The target is a bacterial thioredoxin-dependent peroxiredoxin, an enzyme that reduces peroxides. The site is a loop and the start of the helix that follows it, and the binder is a 71-residue minibinder that rests two helices against them.

Target sequence: MAILNVGDDAPSFELDTDAGERVSSRALQGKPIVLFFYPKDDTPGCTIECKEFRDAKASFEQRAFVFGISPDDVASHQAFRDKYALNFPLLSDPGHQVAEAFGVWAERKPGSFGILRTTFIIDQGKVIRVFEGVKPEGHAAEVLAALP

Starting binder sequence: SSEIREFFRENIYEFFRRLRQYNRYRRQLEELEENGGGEGSPEMEELKRKLQDLEDYLDEFMPDFYIYYLQ

Structure prediction before any mutation:
């Protein structure tokens, strides 16, 4: 499955958050969705990426819904949120089905699949921006600058 | 960057704790396999899930450690 392009219909998703609440993408209206895929809770790059989105919350809050998403379960997300005082929802995709639908579940080394660090901006059900090969440092700011 | 170096300083003991846990679970899985039982059992599947989780953590931790902490 190839990574989605600008202009593609965004797959819908319905996943549990770190708080144990269910989020449906179809219920999110009024502003764009920032959906950033990361490989694994509580690892160096992923922690920096999440801390930068945490620190930018005031700038995002009226402009976009912001979600991190990884294959980690709800309990892992809860611990990760608590450890770093994260303040936006983390979506649990333990079967990597949503990652597959977005084309970001890929072979990272022979015989080993994982998440390609990728961020989508979705507006009115369409992908309007794709950030591939994301470097965690500075990423929240570049996403903020790309919001419509 | 200095943030990644600080991450390693704060988390290196947890890294080694998880590595030891990985080795223990791997040994437990080997023992179940040697006894010829439990293929597909809830116990073996849970152990495989725990090992995969630890492998994913270790695989993300080590490359950043070499790139940002040792260099």
């Amino acid at each position: 499955m190839a990574i989605l392009n600008v202009g593609d219909d965004a797959p819908s998703f319905e996943l549990d958050t770190d708080a144990g609440e269910r989020v449906s993408s179809r219920a999110l209206q009024g502003k764009p969705i920032v959906l950033f895929f990361y490989p694994k809770d509580d690892t160096p790059g992923c922690t920096i990426e999440c801390k930068e989105f945490r620190d930018a919350k005031a700038s995002f809050e009226q402009r976009a819904f912001v979600f991190g998403i990884s294959p980690d379960d709800v309990a892992s997300h809860q611990a990760f949120r608590d450890k770093y005082a994260l303040n936006f929802p983390l979506l649990s995709d333990p079967g990597h089905q949503v990652a597959e639908a977005f084309g970001v579940w890929a072979e990272r080394k022979p015989g080993s699949f994982g998440i390609l660090r990728t961020t989508f901006i979705i507006d009115q059900g369409k992908v309007i921006r794709v950030f591939e090969g994301v470097k965690p440092e500075g990423h929240a700011a570049e996403v903020l600058a790309a919001l419509p | 960057s200095s943030e990644i170096r600080e991450f390693f300083r704060e988390n290196i003991y947890e890294f080694f704790r998880r590595l030891r846990q990985y080795n223990r679970y791997r040994r437990q899985l080997e023992e179940l396999e040697e006894n010829g039982g439990g293929e597909g059992s809830p116990e073996m599947e849970e152990l495989k899930r725990k090992l995969q989780d630890l492998e994913d953590y270790l695989d993300e931790f080590m490359p950043d450690f070499y790139i940002y902490y040792l260099q």

At the site, the target's Thr43, Pro44, Thr47 and Ile48 offer a packing surface, bordered by charged residues such as Lys40, Arg108 and Glu137. All structures and binding effects here are computed and still await experimental testing. Each mutant is made from the best design so far, the incumbent, and compared with it. Changed residues always belong to the binder, and their contact partners to the target.

What happens on changing Asp53 to Glu, Tyr57 to Ile, Glu60 to Arg and Phe61 to Ile? In this stretch of the second helix, Asp53 forms a salt bridge with target Lys40, Tyr57 packs against Lys40 and Thr43, Glu60 lies on Pro39 and Thr43 while pairing with Arg108, and Phe61 covers Pro44.

The mutant is expected to be a much weaker binder, and it cannot be placed reliably on the target. Arg60 may repel Arg108, and two aromatic rings are gone, but the causes cannot be separated.

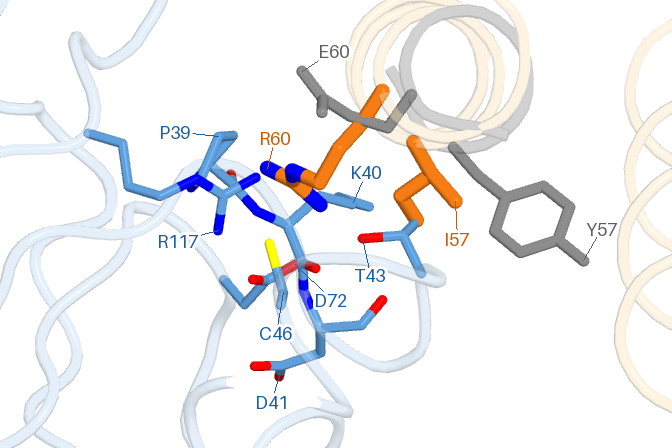
Glu60 to Arg and Tyr57 to Ile, overlaid on the incumbent's pose near Lys40 and Thr43, with old side chains gray, new ones orange and target residues blue. The close-ups each come from a single predicted structure, whose polar contacts are dashed; the description keeps to bonds found in a majority of the models.

How does the binder respond to Arg49 to Met with Asp53 to Glu? Arg49 has no lasting partner, while Asp53 pairs with target Lys40 close to the like-charged Asp72.

A much weaker binder is expected, with no dependable binding position. Glutamate keeps the charge but reaches farther, which might spoil the spacing between Lys40 and Asp72. Met49 could also contribute.

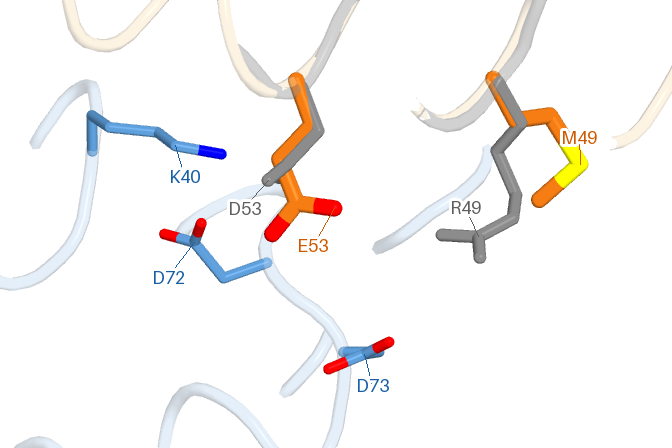
Asp53 to Glu and Arg49 to Met, overlaid on the incumbent's pose near Lys40 and Asp72.

What about Glu3 to Arg and Asp59 to Gln? Glu3, in the first helix, touches target Ile48 near the acidic Glu52 and Glu137. Asp59, in the second, forms a salt bridge with Lys109.

This pair is expected to give a far weaker binder, whose placement is uncertain. Arginine looks suited to those acidic neighbors, but any benefit may be outweighed by removing the charge that pairs with Lys109.

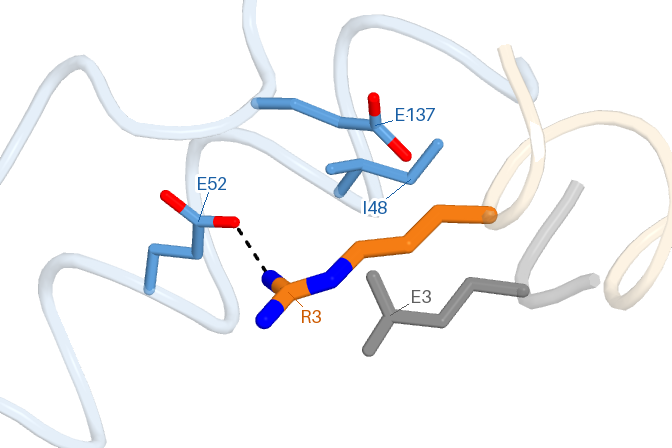
Glu3 to Arg beside target Ile48, Glu52 and Glu137.

What follows from Ser1 to Gln and Glu60 to Leu? Ser1, at the binder's tip, hydrogen-bonds to target Glu137, and Glu60 combines packing with a salt bridge to Arg108.

The expectation is a much weaker binder, and no trustworthy complex emerges. Leucine can pack but cannot hydrogen-bond through its side chain, so Arg108 may lose a useful partner.

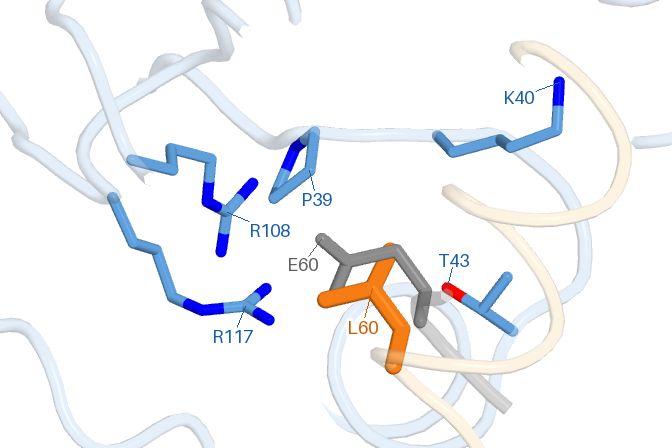
Glu60 to Leu among target Pro39, Thr43 and Arg108.

How do Phe7 to His, Asn11 to Thr, Tyr13 to Ile and Met44 to Ile fare together? Phe7 lies across target Asp42, Thr43, Pro44 and Thr47, and Asn11 hydrogen-bonds to Lys83. The binder's Tyr13 and Met44 make no regular contact.

They are expected to make a far weaker binder with no settled orientation. Histidine may be too polar for the surface under position 7, though the other changes could matter too.

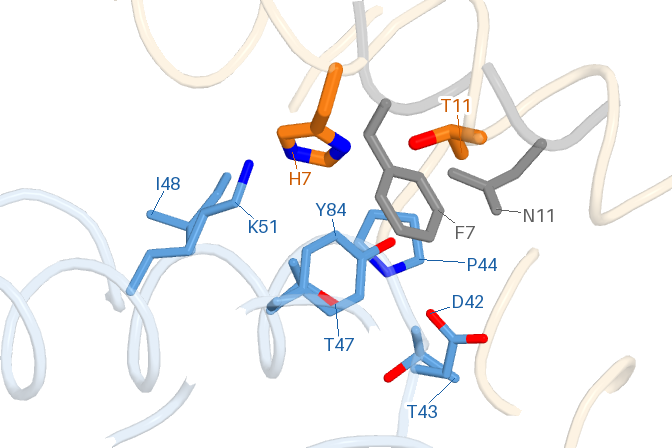
Phe7 to His and Asn11 to Thr near target Pro44, Thr47 and Tyr84.

What is the effect of Ser1 to His, Glu3 to Tyr, Arg49 to Asn and Glu60 to Asp? Ser1 bonds to target Glu137, Glu3 touches Ile48, Arg49 has no steady partner, and Glu60 reaches Arg108 across Pro39 and Thr43.

The result is expected to be a much weaker binder, and its docking is unresolved. Aspartate may be too short to span that distance, although the two new rings near the binder's tip are also suspects.

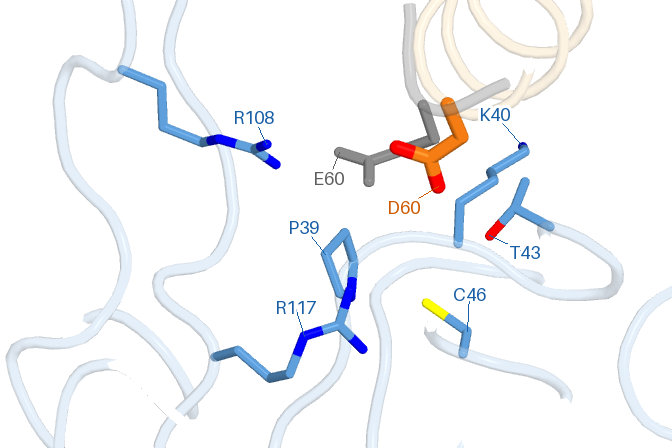
Glu60 to Asp, overlaid on the incumbent's pose near Pro39, Thr43 and Arg108.

What comes of Arg18 to Thr, Asp53 to Thr, Tyr57 to Trp and Phe61 to Tyr? Arg18 grazes target Asp42, Asp53 pairs with Lys40, Tyr57 rests on Lys40 and Thr43, and Phe61 sits on Pro44.

A far weaker binder is the expected result, with no credible fit to the site. Threonine cannot keep the Lys40 salt bridge, and tryptophan at 57 may crowd the loop.

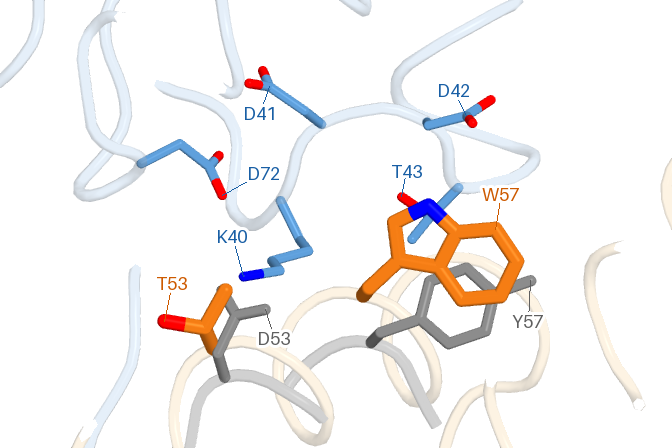
Tyr57 to Trp and Asp53 to Thr, overlaid on the incumbent's pose near Lys40, Thr43 and Asp72.

How does a mutant with Asn11 to Val, Asp53 to Glu, Glu60 to Gln and Phe61 to Tyr compare? The original residues engage target Lys83, Lys40, Arg108 and Pro44, respectively.

It is expected to be a much weaker binder, and its contacts cannot be read with confidence. Valine gives up a hydrogen bond, and Glu53 recurs from two earlier losses, but neither is isolated as the cause.

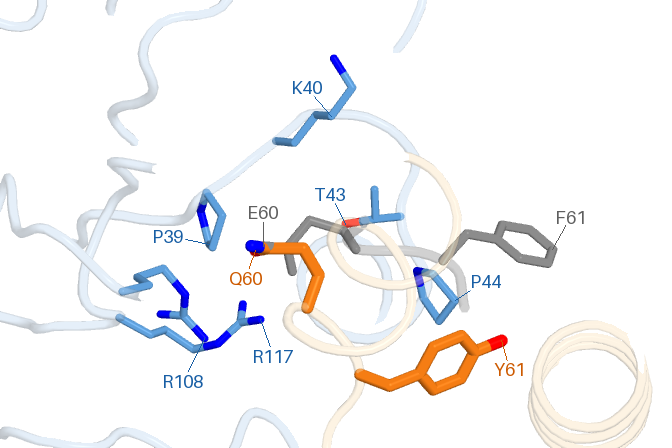
Glu60 to Gln and Phe61 to Tyr near target Thr43, Pro44 and Arg108.

What do Tyr57 to Glu and Asp64 to Glu do? Tyr57 packs against target Lys40 and Thr43. Asp64 touches Pro44 and hydrogen-bonds to the backbone of Gly45.

Together they are expected to yield a far weaker binder that lacks a clear placement. Glu57 could attract Lys40 but sacrifices the ring's broad surface, and the longer Glu64 may overshoot a backbone group that has little freedom to move.

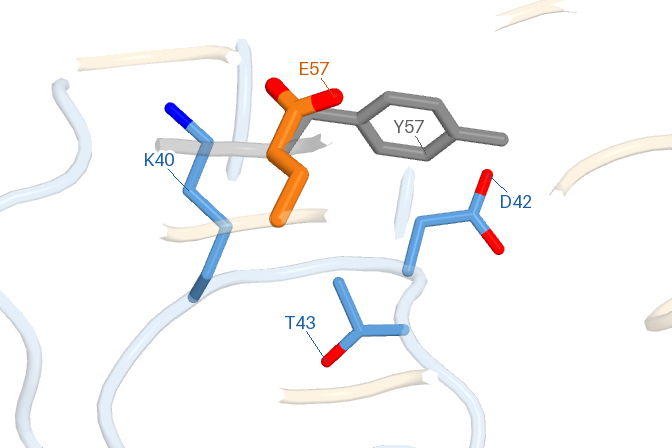
Tyr57 to Glu beside target Lys40, Asp42 and Thr43.

What if the changes are Asp56 to Phe and Asp59 to His? Asp56 lies against target Lys40, and Asp59 pairs with Lys109.

Again a much weaker binder is expected, without a reliable model of the complex. Removing two negative charges beside lysines probably costs more than the rings add in packing.

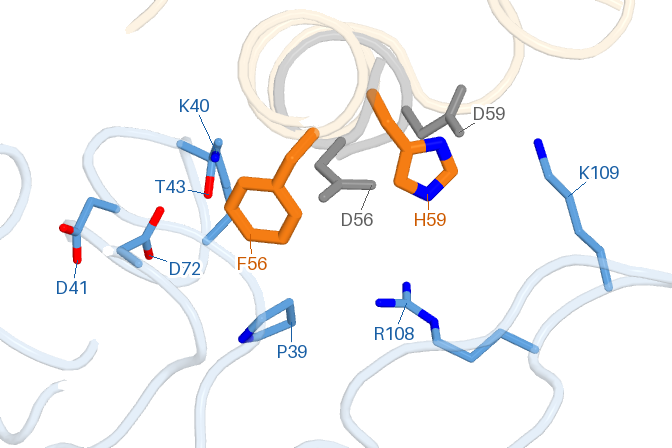
Asp56 to Phe and Asp59 to His, overlaid on the incumbent's pose near Lys40 and Lys109.

Where do Phe7 to Tyr, Asp59 to Thr, Glu60 to Met and Asp64 to Glu lead? Phe7 covers target Pro44 and its neighbors, while the three acids engage Lys109, Arg108 and the Gly45 backbone, respectively.

They lead to what is expected to be a far weaker binder, with its position in doubt. All three polar contacts are put at risk, and Tyr7 adds a hydroxyl that may be hard to accommodate.

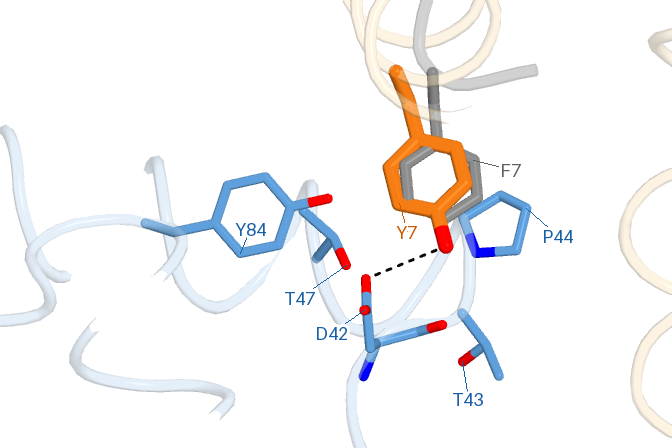
Phe7 to Tyr near target Pro44, Thr47 and Tyr84.

How do Asp53 to Gln and Glu60 to Val affect binding? The two acids form salt bridges with target Lys40 and Arg108.

This mutant is expected to be a weaker binder, though the drop is less severe than the earlier ones. Its arrangement on the target remains uncertain. Neither salt bridge can persist, and valine, which branches close to the backbone, may also suit the helix poorly.

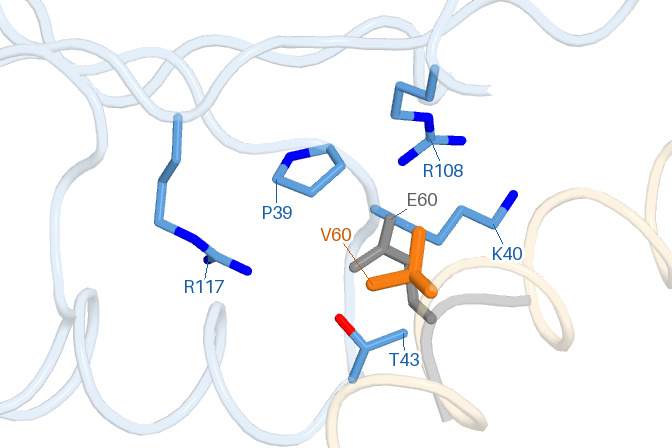
Glu60 to Val among target Pro39, Thr43 and Arg108.

What results from Ile4 to Phe with Tyr57 to Gln? Ile4, in the first helix, packs against target Ile48, and Tyr57 against Lys40 and Thr43.

Expect a much weaker binder, for which no convincing fit appears. Phenylalanine may be too bulky beside Ile48, while glutamine offers the loop less surface than tyrosine does.

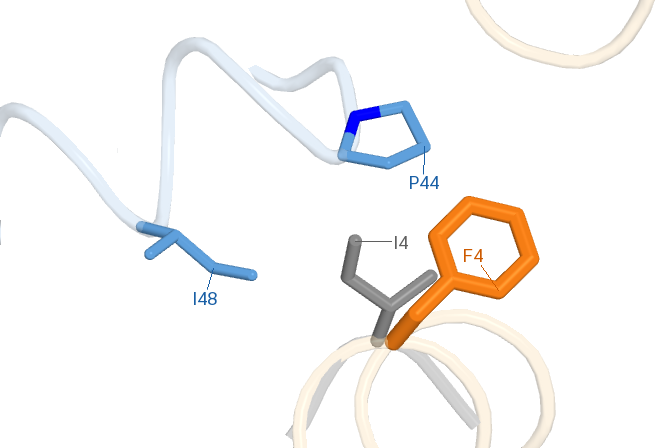
Ile4 to Phe, overlaid on the incumbent's pose near Pro44 and Ile48.

What about combining Glu3 to Trp, Tyr57 to Lys, Glu60 to Gln and Phe61 to Met? Glu3 touches target Ile48, and the other three line the loop from Pro39 to Pro44, with Glu60 also reaching Arg108.

The combination is expected to be a far weaker binder, and how it would sit is unclear. Lys57 would put a positive charge beside Lys40, and losing both rings may loosen the packing.

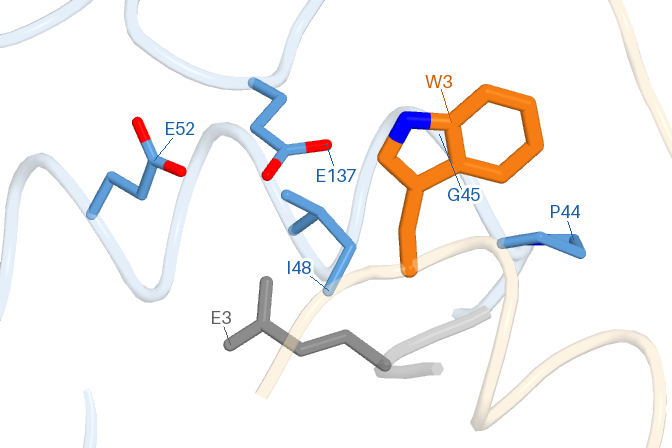
Glu3 to Trp near target Ile48, Glu52 and Glu137.

What happens with Phe7 to Leu and Pro63 to Ile? Phe7 lies on target Asp42, Thr43, Pro44 and Thr47. Pro63, within the second helix, has no consistent partner.

The mutant is expected to be a much stronger binder, and it becomes the incumbent, carrying both changes forward. Leu7 packs against Pro44, Thr47, Ile48 and Tyr84, while Ile63 only brushes Arg108. The binder's Tyr68 now rests on target Pro136, and its Glu3 is no longer close to Glu137.

Leucine may fit this largely nonpolar patch better than a rigid ring. Replacing proline also restores a backbone hydrogen-bond donor, which could steady the helix and help position Tyr68. Neither change is tested alone, so the credit cannot be divided.

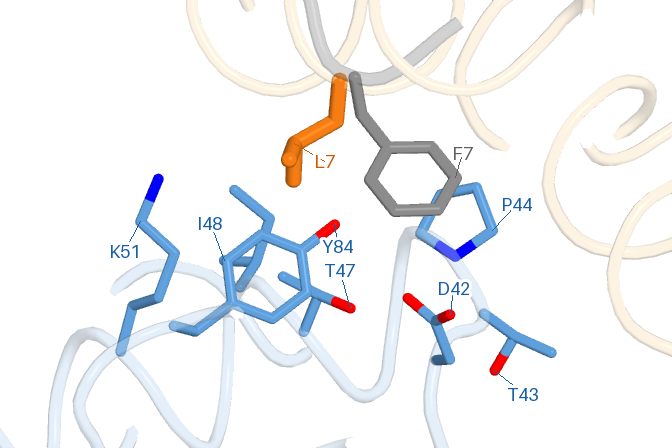
Phe7 to Leu among target Pro44, Thr47, Ile48 and Tyr84.

How does this incumbent respond to Asn11 to Ser, Glu60 to Gln, Phe61 to Trp and Ile67 to Leu? Here Asn11 hydrogen-bonds to target Lys83 and Tyr84. Glu60 packs against Pro39, Lys40 and Thr43 and pairs with Arg108 and Arg117. Phe61 covers Pro44, and Ile67 makes no lasting contact.

A stronger binder is expected, and all four changes pass into the new incumbent. Gln60 keeps the packing and hydrogen-bonds to Arg108, and Trp61 stays on Pro44. Ser11 just grazes Pro44, and Leu67 still has no steady partner. The binder's Asp64 gains a salt bridge with Arg117, and Tyr68 adds contact with Gly45.

Glutamine's length and polarity seem sufficient when Asp64 pairs with Arg117, and tryptophan offers proline a broader face. Gln60 also appears in two losing mutants, so its value may depend on the surrounding residues.

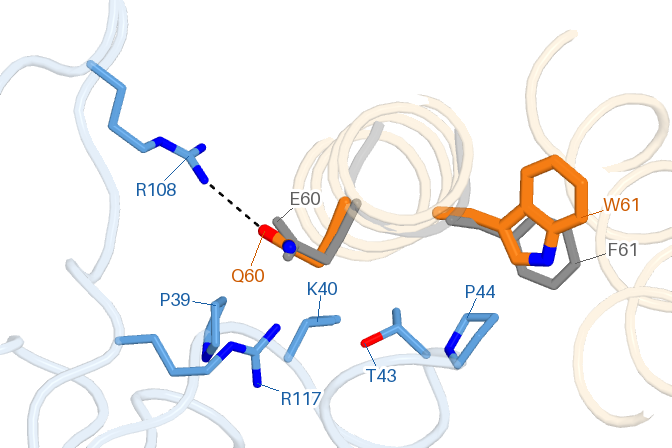
Glu60 to Gln and Phe61 to Trp near target Pro44, Arg108 and Arg117.

What is the effect of Leu7 to Glu, Phe8 to Ile, Arg49 to Gln and Tyr68 to His? Leu7 now packs against target Thr47 and Ile48, Phe8 against Pro44, and Tyr68 against Gly45 and Pro136. Arg49 has no regular partner.

This mutant is expected to be a much weaker binder, so the incumbent stays. Glu7 forms a salt bridge with Lys51, and His68 touches Ile48 and hydrogen-bonds to Glu137, but neither Ile8 nor Gln49 holds a contact. The binder's Asp64 gains contacts with Thr43 and Gly45. However, Ile4 leaves Pro44 and Ile48, Ser1 loses its bond to Glu137, and Glu14 comes near the like-charged target Asp42. The new polar contacts apparently cannot make up for the first helix's lost hydrophobic packing.

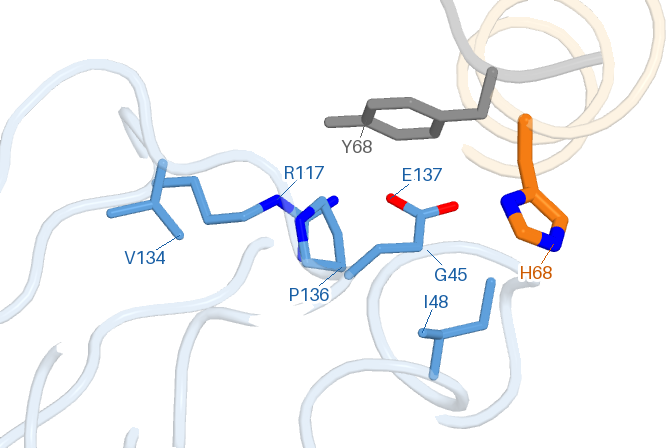
Tyr68 to His near target Gly45, Ile48, Pro136 and Glu137.

The best design overall carries Phe7 to Leu, Asn11 to Ser, Glu60 to Gln, Phe61 to Trp, Pro63 to Ile and Ile67 to Leu. It is expected to be a much stronger binder than the starting design, and its interface is modelled with confidence.

Final binder sequence: SSEIRELFRESIYEFFRRLRQYNRYRRQLEELEENGGGEGSPEMEELKRKLQDLEDYLDQWMIDFYLYYLQ

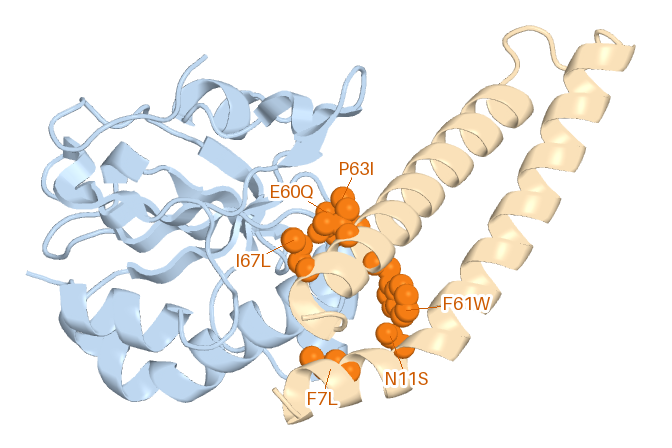
The final complex, with the target pale blue, the binder pale orange and side chains that differ from the start as orange spheres.

For this target, the predictions favor nonpolar cover over Pro44, Thr47 and Ile48, supplied by the binder's Ile4, Leu7, Phe8 and Trp61. Binder Tyr57 lies along the loop at Lys40, Asp42 and Thr43, and Tyr68 extends the packing to Pro136. Around that core, they favor polar side chains of suitable reach: Asp53 for target Lys40, Gln60 for Arg108, and Asp64 for Arg117 and the Gly45 backbone. A second helix without proline at 63 may help present them.

The predictions disfavor mutants that put polar residues at 7, replace Asp53 or Tyr57, lengthen Asp64, or make position 60 short, nonpolar or positive. Because every mutant combines changes, these preferences are inferences about individual positions.